Single and paired replacements in a minibinder against nucleoside diphosphate kinase

The target was nucleoside diphosphate kinase: MERTFIMIKPDGVKRKMIGEIFKRFEQKGYKLESIKSLVPGVEIIRKHYKEHVNKPFYKSLEEFMTSGMVIPMVWSGINIISGARKIAGATNPNDADIGTIRGDYATEVDNNLVHTSDSPKSAEEEINTWFDVSELKSSN

The starting minibinder was: GRYYNFLANFLNAPGQEEKFYRLASVVEKYRGKNIPKMVKELKEVVEEYKDDKVFVKNGERVIELIANPKTSKEVIRDMKQVVYNKDKID

This is the structural model for those sequences.
Amino acid sequence: MERTFIMIKPDGVKRKMIGEIFKRFEQKGYKLESIKSLVPGVEIIRKHYKEHVNKPFYKSLEEFMTSGMVIPMVWSGINIISGARKIAGATNPNDADIGTIRGDYATEVDNNLVHTSDSPKSAEEEINTWFDVSELKSSN
Amino acid sequence: GRYYNFLANFLNAPGQEEKFYRLASVVEKYRGKNIPKMVKELKEVVEEYKDDKVFVKNGERVIELIANPKTSKEVIRDMKQVVYNKDKID
């Protein structure tokens, strides 16, 4: 079954949007495989955003992502990588359709509530960045 | 916001991406604080590329907008939005 990485960002947590964001993925029919919470350090953020570390505004992105609690998650489902992207909406909330998380609840690109993986390669890398093998094993 | 299209056209114009990123890096360094020093450094970047008339024209417009208290916050916000969209930061 296809898996993806989904993370509620510090603004999503601070705005008390955890339940609403979670509900949208769960009620779509996707399966939650793993979930945790942490205040990330700079090292994991640099690994997560490694392709952007030398781009303008990266320092602001790093400060934002380390500013409070995040909720990383692993979900599974049919075509979930693309489906989760559609539920989240466009990265720039001004381009996100109404009915998507960002279209309904965000107005700023740097406060856009949620992250979802954009490809199977990114999903695998992001899952392994945020979760250890022991955190990915389900109880039977 | 109202400067987004100007900044997007600037960033996407031929030969301008790296130079635009030089301006954006100065803006990030100051994060909208200490506008006089930020403006001074932005002018230094524009002077470095003085032979590129497209960059000089657009860079001076950015500096004008940043130096004006009524427009500074909005143009800085739009600059970040344009970069995030270009770089697909999610």

All structures and binding outcomes here were computed, with no experimental measurements behind them.

The first candidate carried Y84L, in the binder's fifth helix, where the tyrosine lay against target V109 and D110. Predicted binding was essentially unchanged, so the starting design remained the running best. Leucine reached the same residues, suggesting that this packing did not need an aromatic ring.

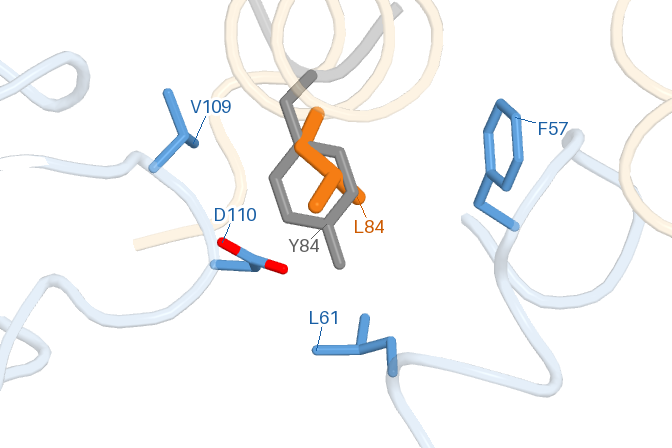
Y84L, with the old side chain in gray, the new one in orange and target F57, L61, V109 and D110 in blue. These views use one predicted model apiece and draw its polar contacts as dashes; some don't hold up in repeat predictions, and the text doesn't count them.

Next came E28D+K86D. Binder E28, in the second helix, touched target F57 and hydrogen-bonded to S60 and the K59 backbone, while binder K86 had no stable partner. The pair was predicted to boost binding and became the running best. D28 settled against target P56 and F57, bonding to the F57 backbone, and binder Q81 gained hydrogen bonds to target V109 and D110. The shorter acid may have fitted better, but neither replacement was tested alone.

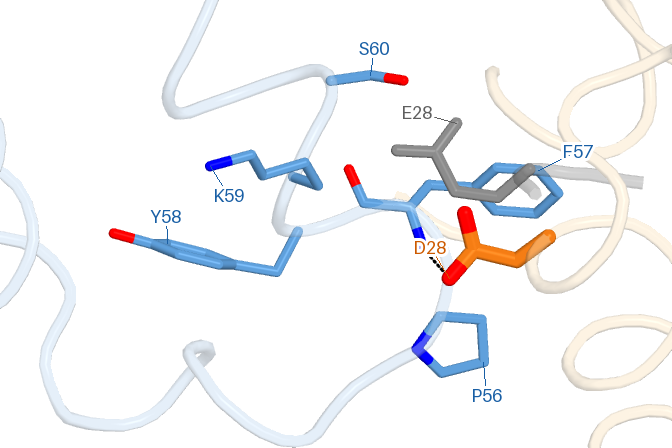
E28D beside target P56, F57, Y58, K59 and S60.

K88G removed a side chain in the binder's terminal loop that made no lasting target contact. It diminished predicted binding and was dropped. Glycine made no contact either, and binder Q81 lost its bonds to the target backbone. Added flexibility may have unsettled this end of the binder.

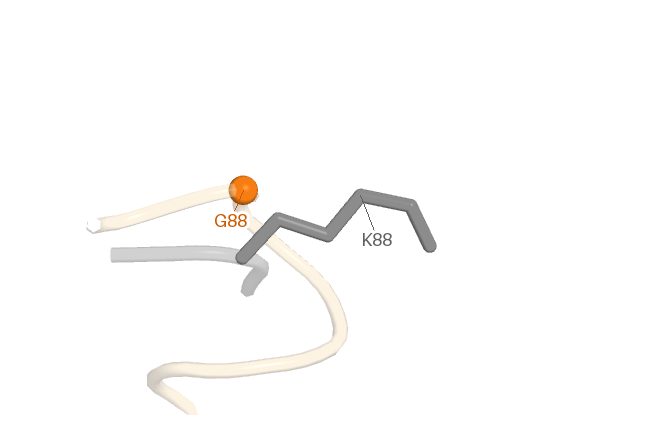
K88G, with no target residue near enough to draw.

V82A trimmed a fifth-helix residue that also lacked a stable target partner. A boost in computed binding made this the running best. Alanine formed no new interactions, so the contacts did not explain the gain.

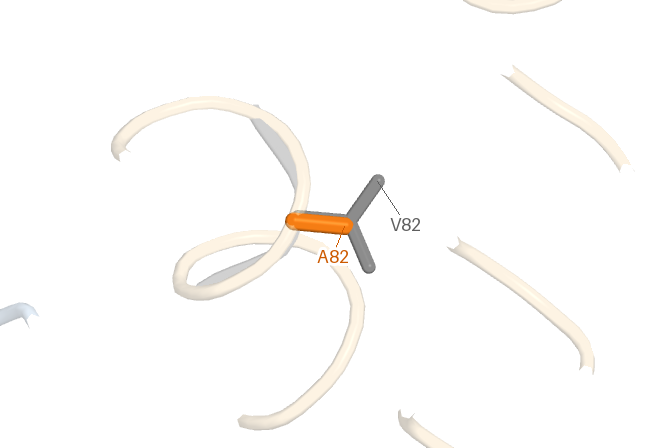
V82A, with no target residue within drawing range.

Q81N shortened a binder glutamine that hydrogen-bonded to the target's V109 and D110 backbone and the D110 side chain. Predicted binding was sharply diminished. Asparagine still touched both residues but made none of those bonds, and binder Y84 lost its packing there. With one methylene fewer, the amide probably fell short of its partners.

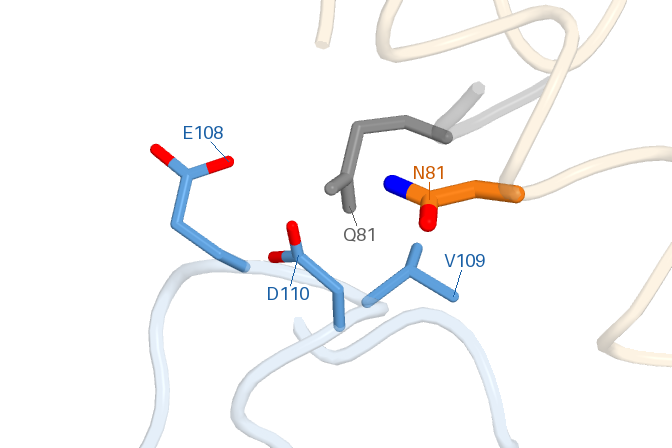
Q81N near target E108, V109 and D110.

K80N replaced the neighboring lysine, which rested on target F57 and formed a salt bridge with D110. The replacement was predicted to diminish binding greatly. Asparagine kept the F57 contact but lost the bridge, suggesting that a long, positively charged side chain mattered here.

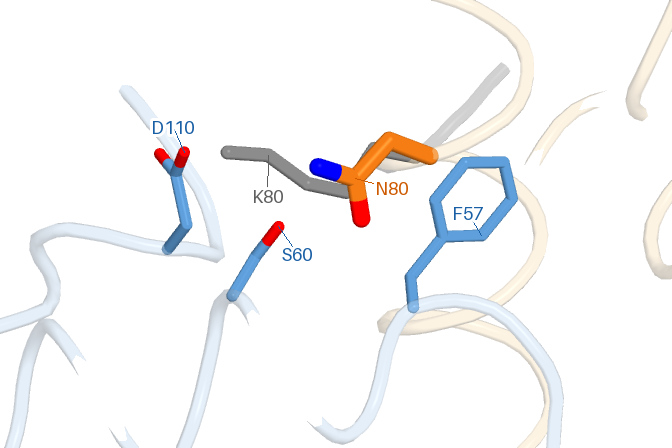
K80N with target F57, S60 and D110.

In the binder's first helix, Y4N exchanged a tyrosine that hydrogen-bonded to target N92. Modelled binding diminished, and the tyrosine stayed. Asparagine held no regular contact, probably for lack of reach, and binder Q81 lost part of its hold on target D110.

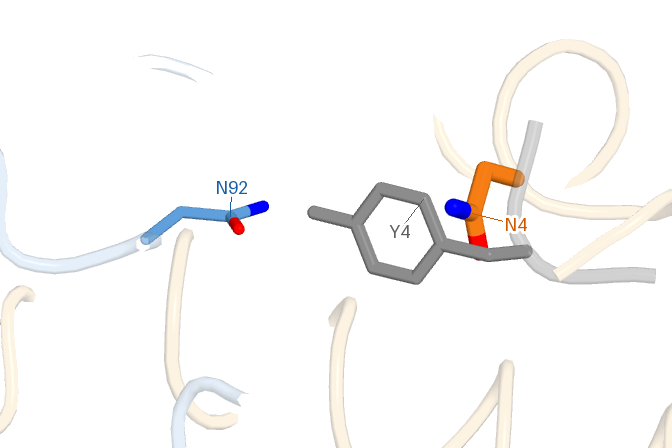
Y4N and target N92.

A24V enlarged a second-helix alanine that sat against target P56. This strongly diminished expected binding. Valine touched both P56 and F57, but binder Y84, D87 and D90 each lost a contact. The branched side chain may have wedged the partners apart, adding local packing at a cost elsewhere.

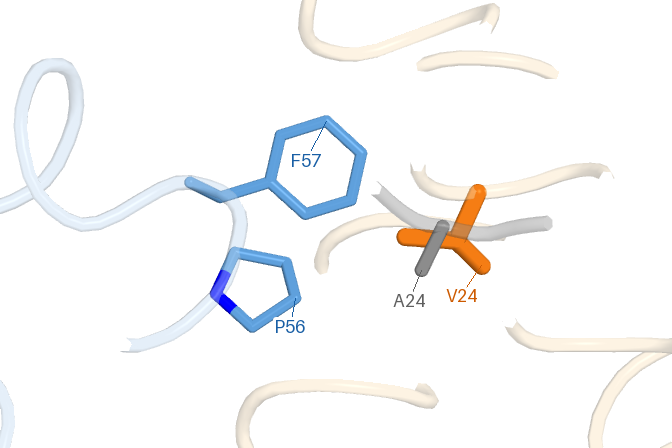
A24V against target P56 and F57.

N85Y put a large ring where the binder's fifth helix only grazed target N92 and V109. The prediction was for greatly diminished binding. Tyrosine found no stable partner, and binder Y4 and Q81 lost hydrogen bonds. Although new packing appeared elsewhere, accommodating the ring probably shifted the interface unfavorably.

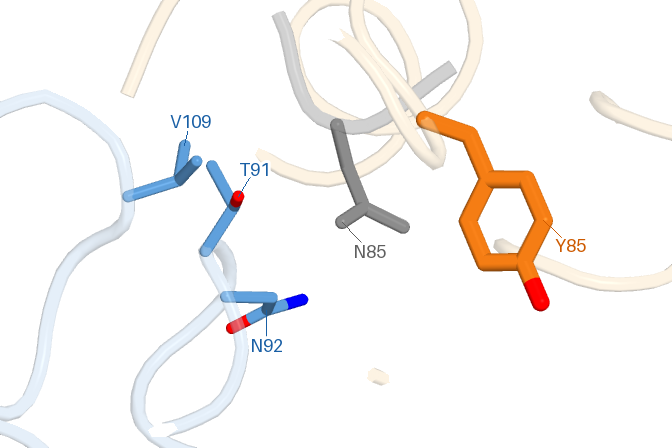
N85Y near target T91, N92 and V109.

D90N neutralized the side chain of the binder's last residue, which formed salt bridges with target R85 and R102 and used its backbone to bond to K9, Y49 and H115. Computed binding diminished steeply. Asparagine kept the K9 and H115 bonds but bridged to neither arginine. Since the two side chains are similar in size, the missing charge was the likely cause.

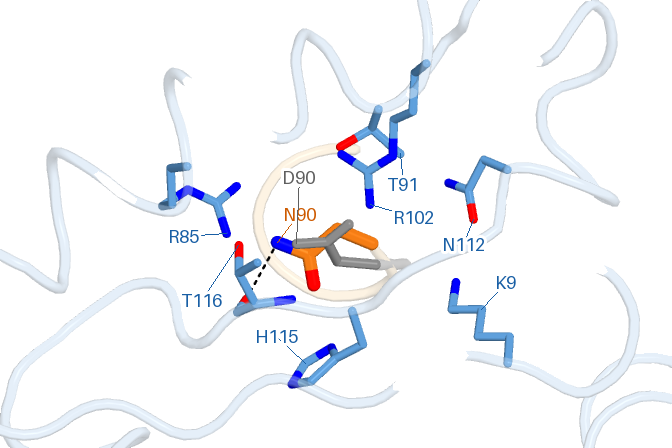
D90N among target K9, R85, T91, R102, N112, H115 and T116.

D87L replaced a fifth-helix aspartate that hydrogen-bonded to target H52 and formed a salt bridge with K55. It was predicted to boost binding and was carried forward in the running best. Leucine gave up both polar interactions and simply leaned on K55. Lysine's hydrocarbon stem offers a nonpolar surface, and covering it may have been worth more than polar bonds that competed with water.

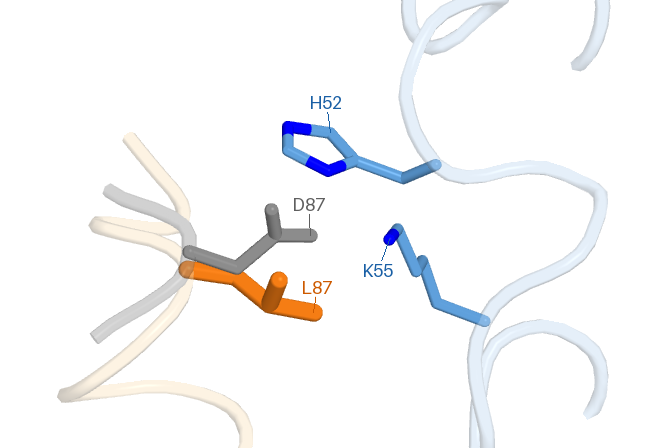
D87L beside target H52 and K55.

Y21I changed a second-helix tyrosine lying on target P56. With predicted binding diminished, the candidate was set aside. Isoleucine still touched P56, so the contacts gave no clear explanation, though a flat aromatic face often suits a proline ring.

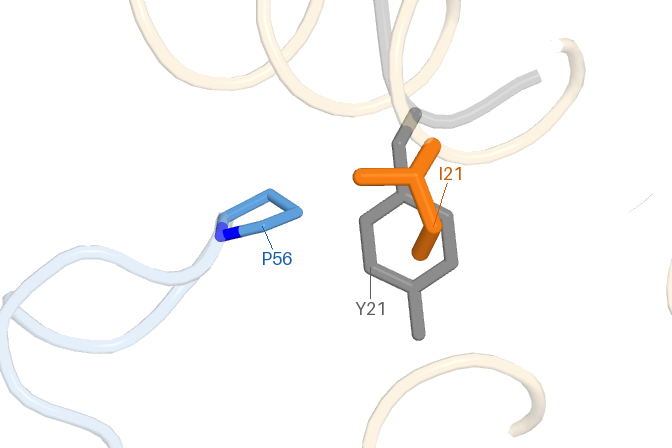
Y21I against target P56.

D28L altered the binder aspartate that touched target P56 and F57 and bonded to the F57 backbone. Binding was predicted to diminish severely, and the complex could not be modelled reliably, leaving the new contacts unknown. Both glutamate and aspartate had accepted hydrogen bonds from the target backbone here, so leucine's inability to do so was a plausible cause.

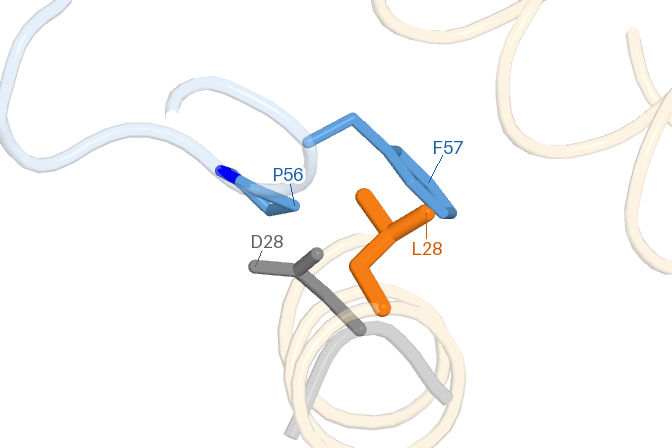
D28L laid onto the earlier design's pose, near target P56 and F57.

In N85T+K88L, the binder's asparagine had hydrogen-bonded to target N92, and its lysine had just brushed T91. Predicted binding held about level, and the pair was not kept. Threonine preserved the N92 bond, while leucine remained at the fringe of T91. Each seemed an adequate stand-in, although their separate effects were unknown.

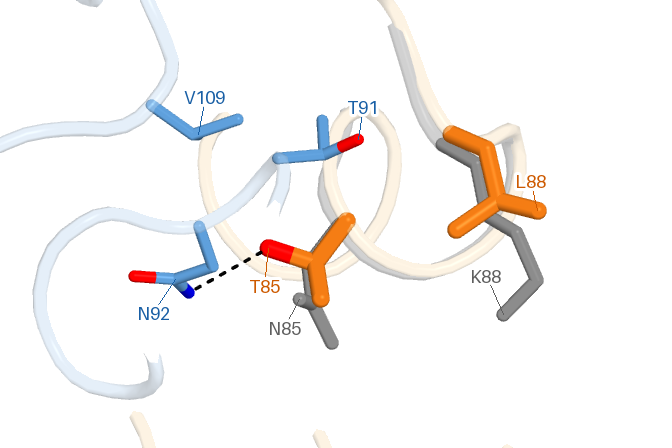
N85T+K88L with target T91, N92 and V109.

M79I swapped a fifth-helix methionine that contacted target F57. There was little change in modelled binding, and methionine stayed. Isoleucine met the same ring, which apparently accepted either hydrophobic shape.

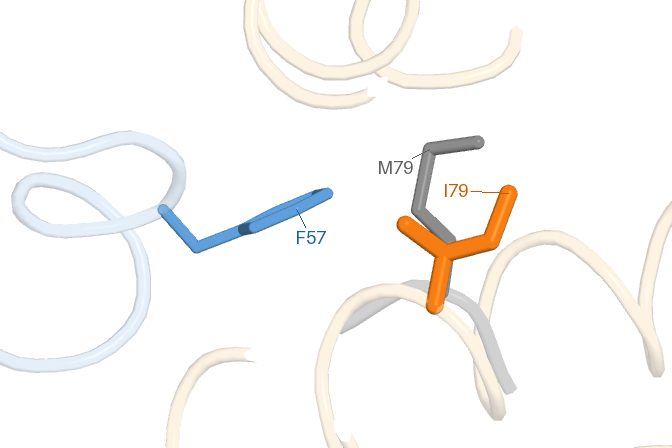
M79I against target F57.

N85E placed an acid at the binder position that hydrogen-bonded to target N92. It was predicted to diminish binding. Glutamate touched N92 without that bond and lay close to target D95, so repulsion between like charges probably added to the loss.

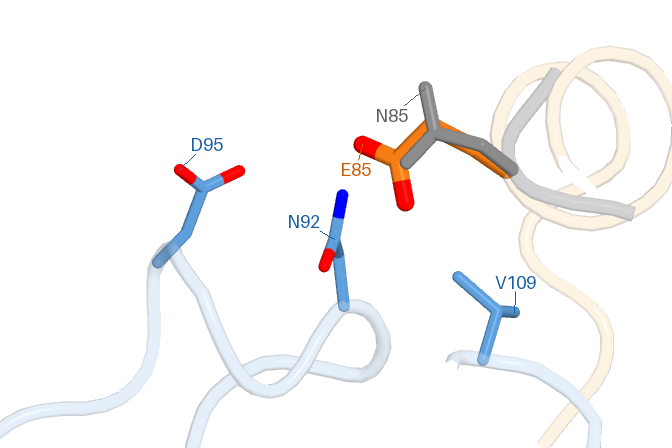
N85E near target N92, D95 and V109.

Y4R+V83I changed a binder tyrosine that by then only skimmed target N92 and a valine that rested on F57. Computed binding was much the same, leaving the running best in place. Arginine reached target N94 and isoleucine stayed on F57. Both may have been tolerated, though opposing effects could have cancelled.

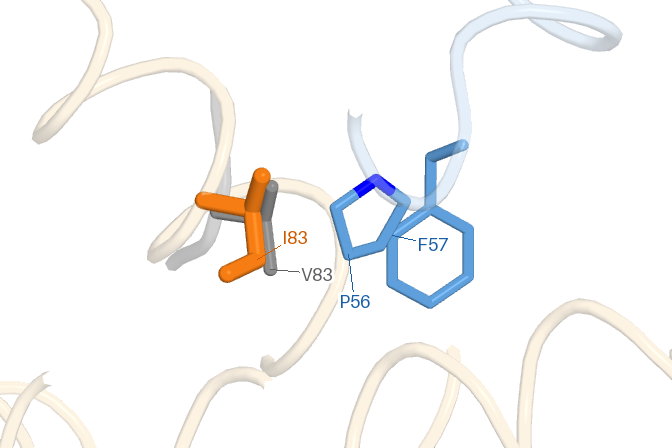
V83I beside target P56 and F57.

S25V replaced a second-helix serine in marginal contact with target P56. The candidate left predicted binding about where it was and was not adopted. Valine made fuller contact with the proline, apparently too small a gain to matter.

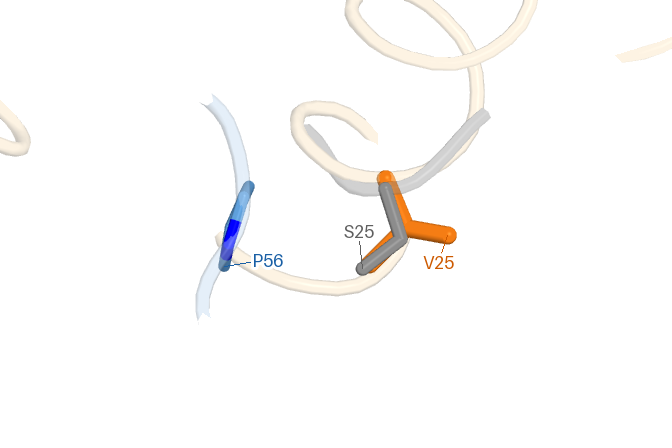
S25V and target P56.

Y84F removed the hydroxyl from a binder tyrosine that now bonded to the backbone of target F57 and L61 and nestled among those residues, V109 and D110. No appreciable change in binding was predicted, so tyrosine remained. Phenylalanine kept the packing without the hydrogen bonds. Together with the earlier leucine result, this suggested that nonpolar bulk mattered more than the hydroxyl.

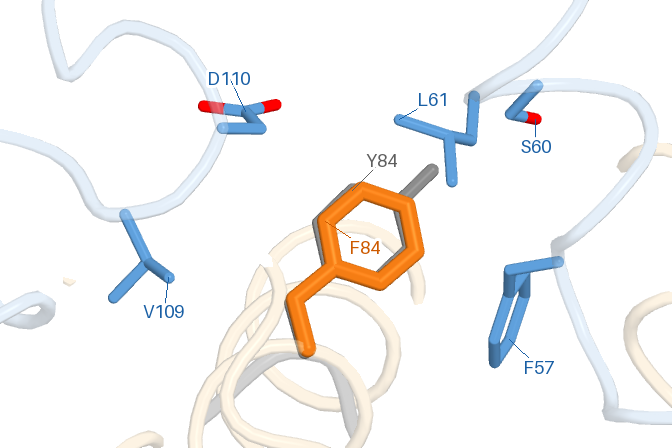
Y84F among target F57, S60, L61, V109 and D110.

The best design overall carried E28D+V82A+K86D+D87L, which together were predicted to boost binding greatly over the start, with a confidently modelled interface. Its sequence was: GRYYNFLANFLNAPGQEEKFYRLASVVDKYRGKNIPKMVKELKEVVEEYKDDKVFVKNGERVIELIANPKTSKEVIRDMKQAVYNDLKID

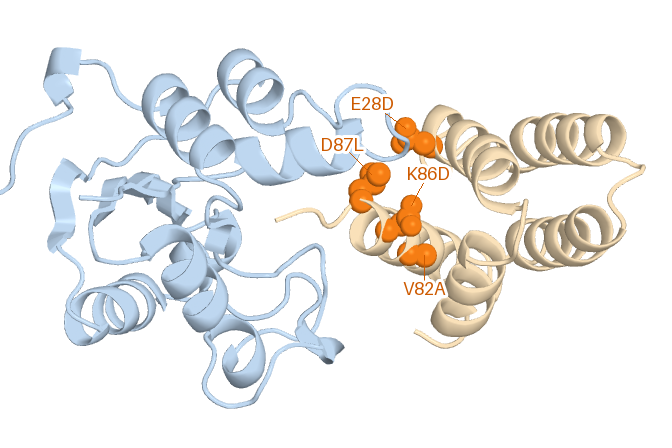
The final complex, with the target in pale blue, the binder in pale orange and the side chains changed by E28D+V82A+K86D+D87L as orange spheres.

The predictions favored a binder that surrounded target P56 and F57 with nonpolar side chains, including V27, M79 and V83. Around that patch, they preferred tyrosine at binder position 21, a small alanine at 24, a hydrogen-bond acceptor such as aspartate at 28 and a large hydrophobic residue at 84. Leucine at binder position 87 suited target K55 better than aspartate did. The polar anchors were binder K80, with its positive charge at target D110; binder Q81, long enough to bond to target V109 and D110; and binder D90, with its negative charge at target R85 and R102. A small polar residue suited binder position 85, and alanine was favored at 82 for reasons that remained unclear.

The predictions argued against shortening or neutralizing those anchors, and against valine at binder position 24, leucine at 28, a large ring or an acid at 85, isoleucine at 21, asparagine at 4 and glycine at 88.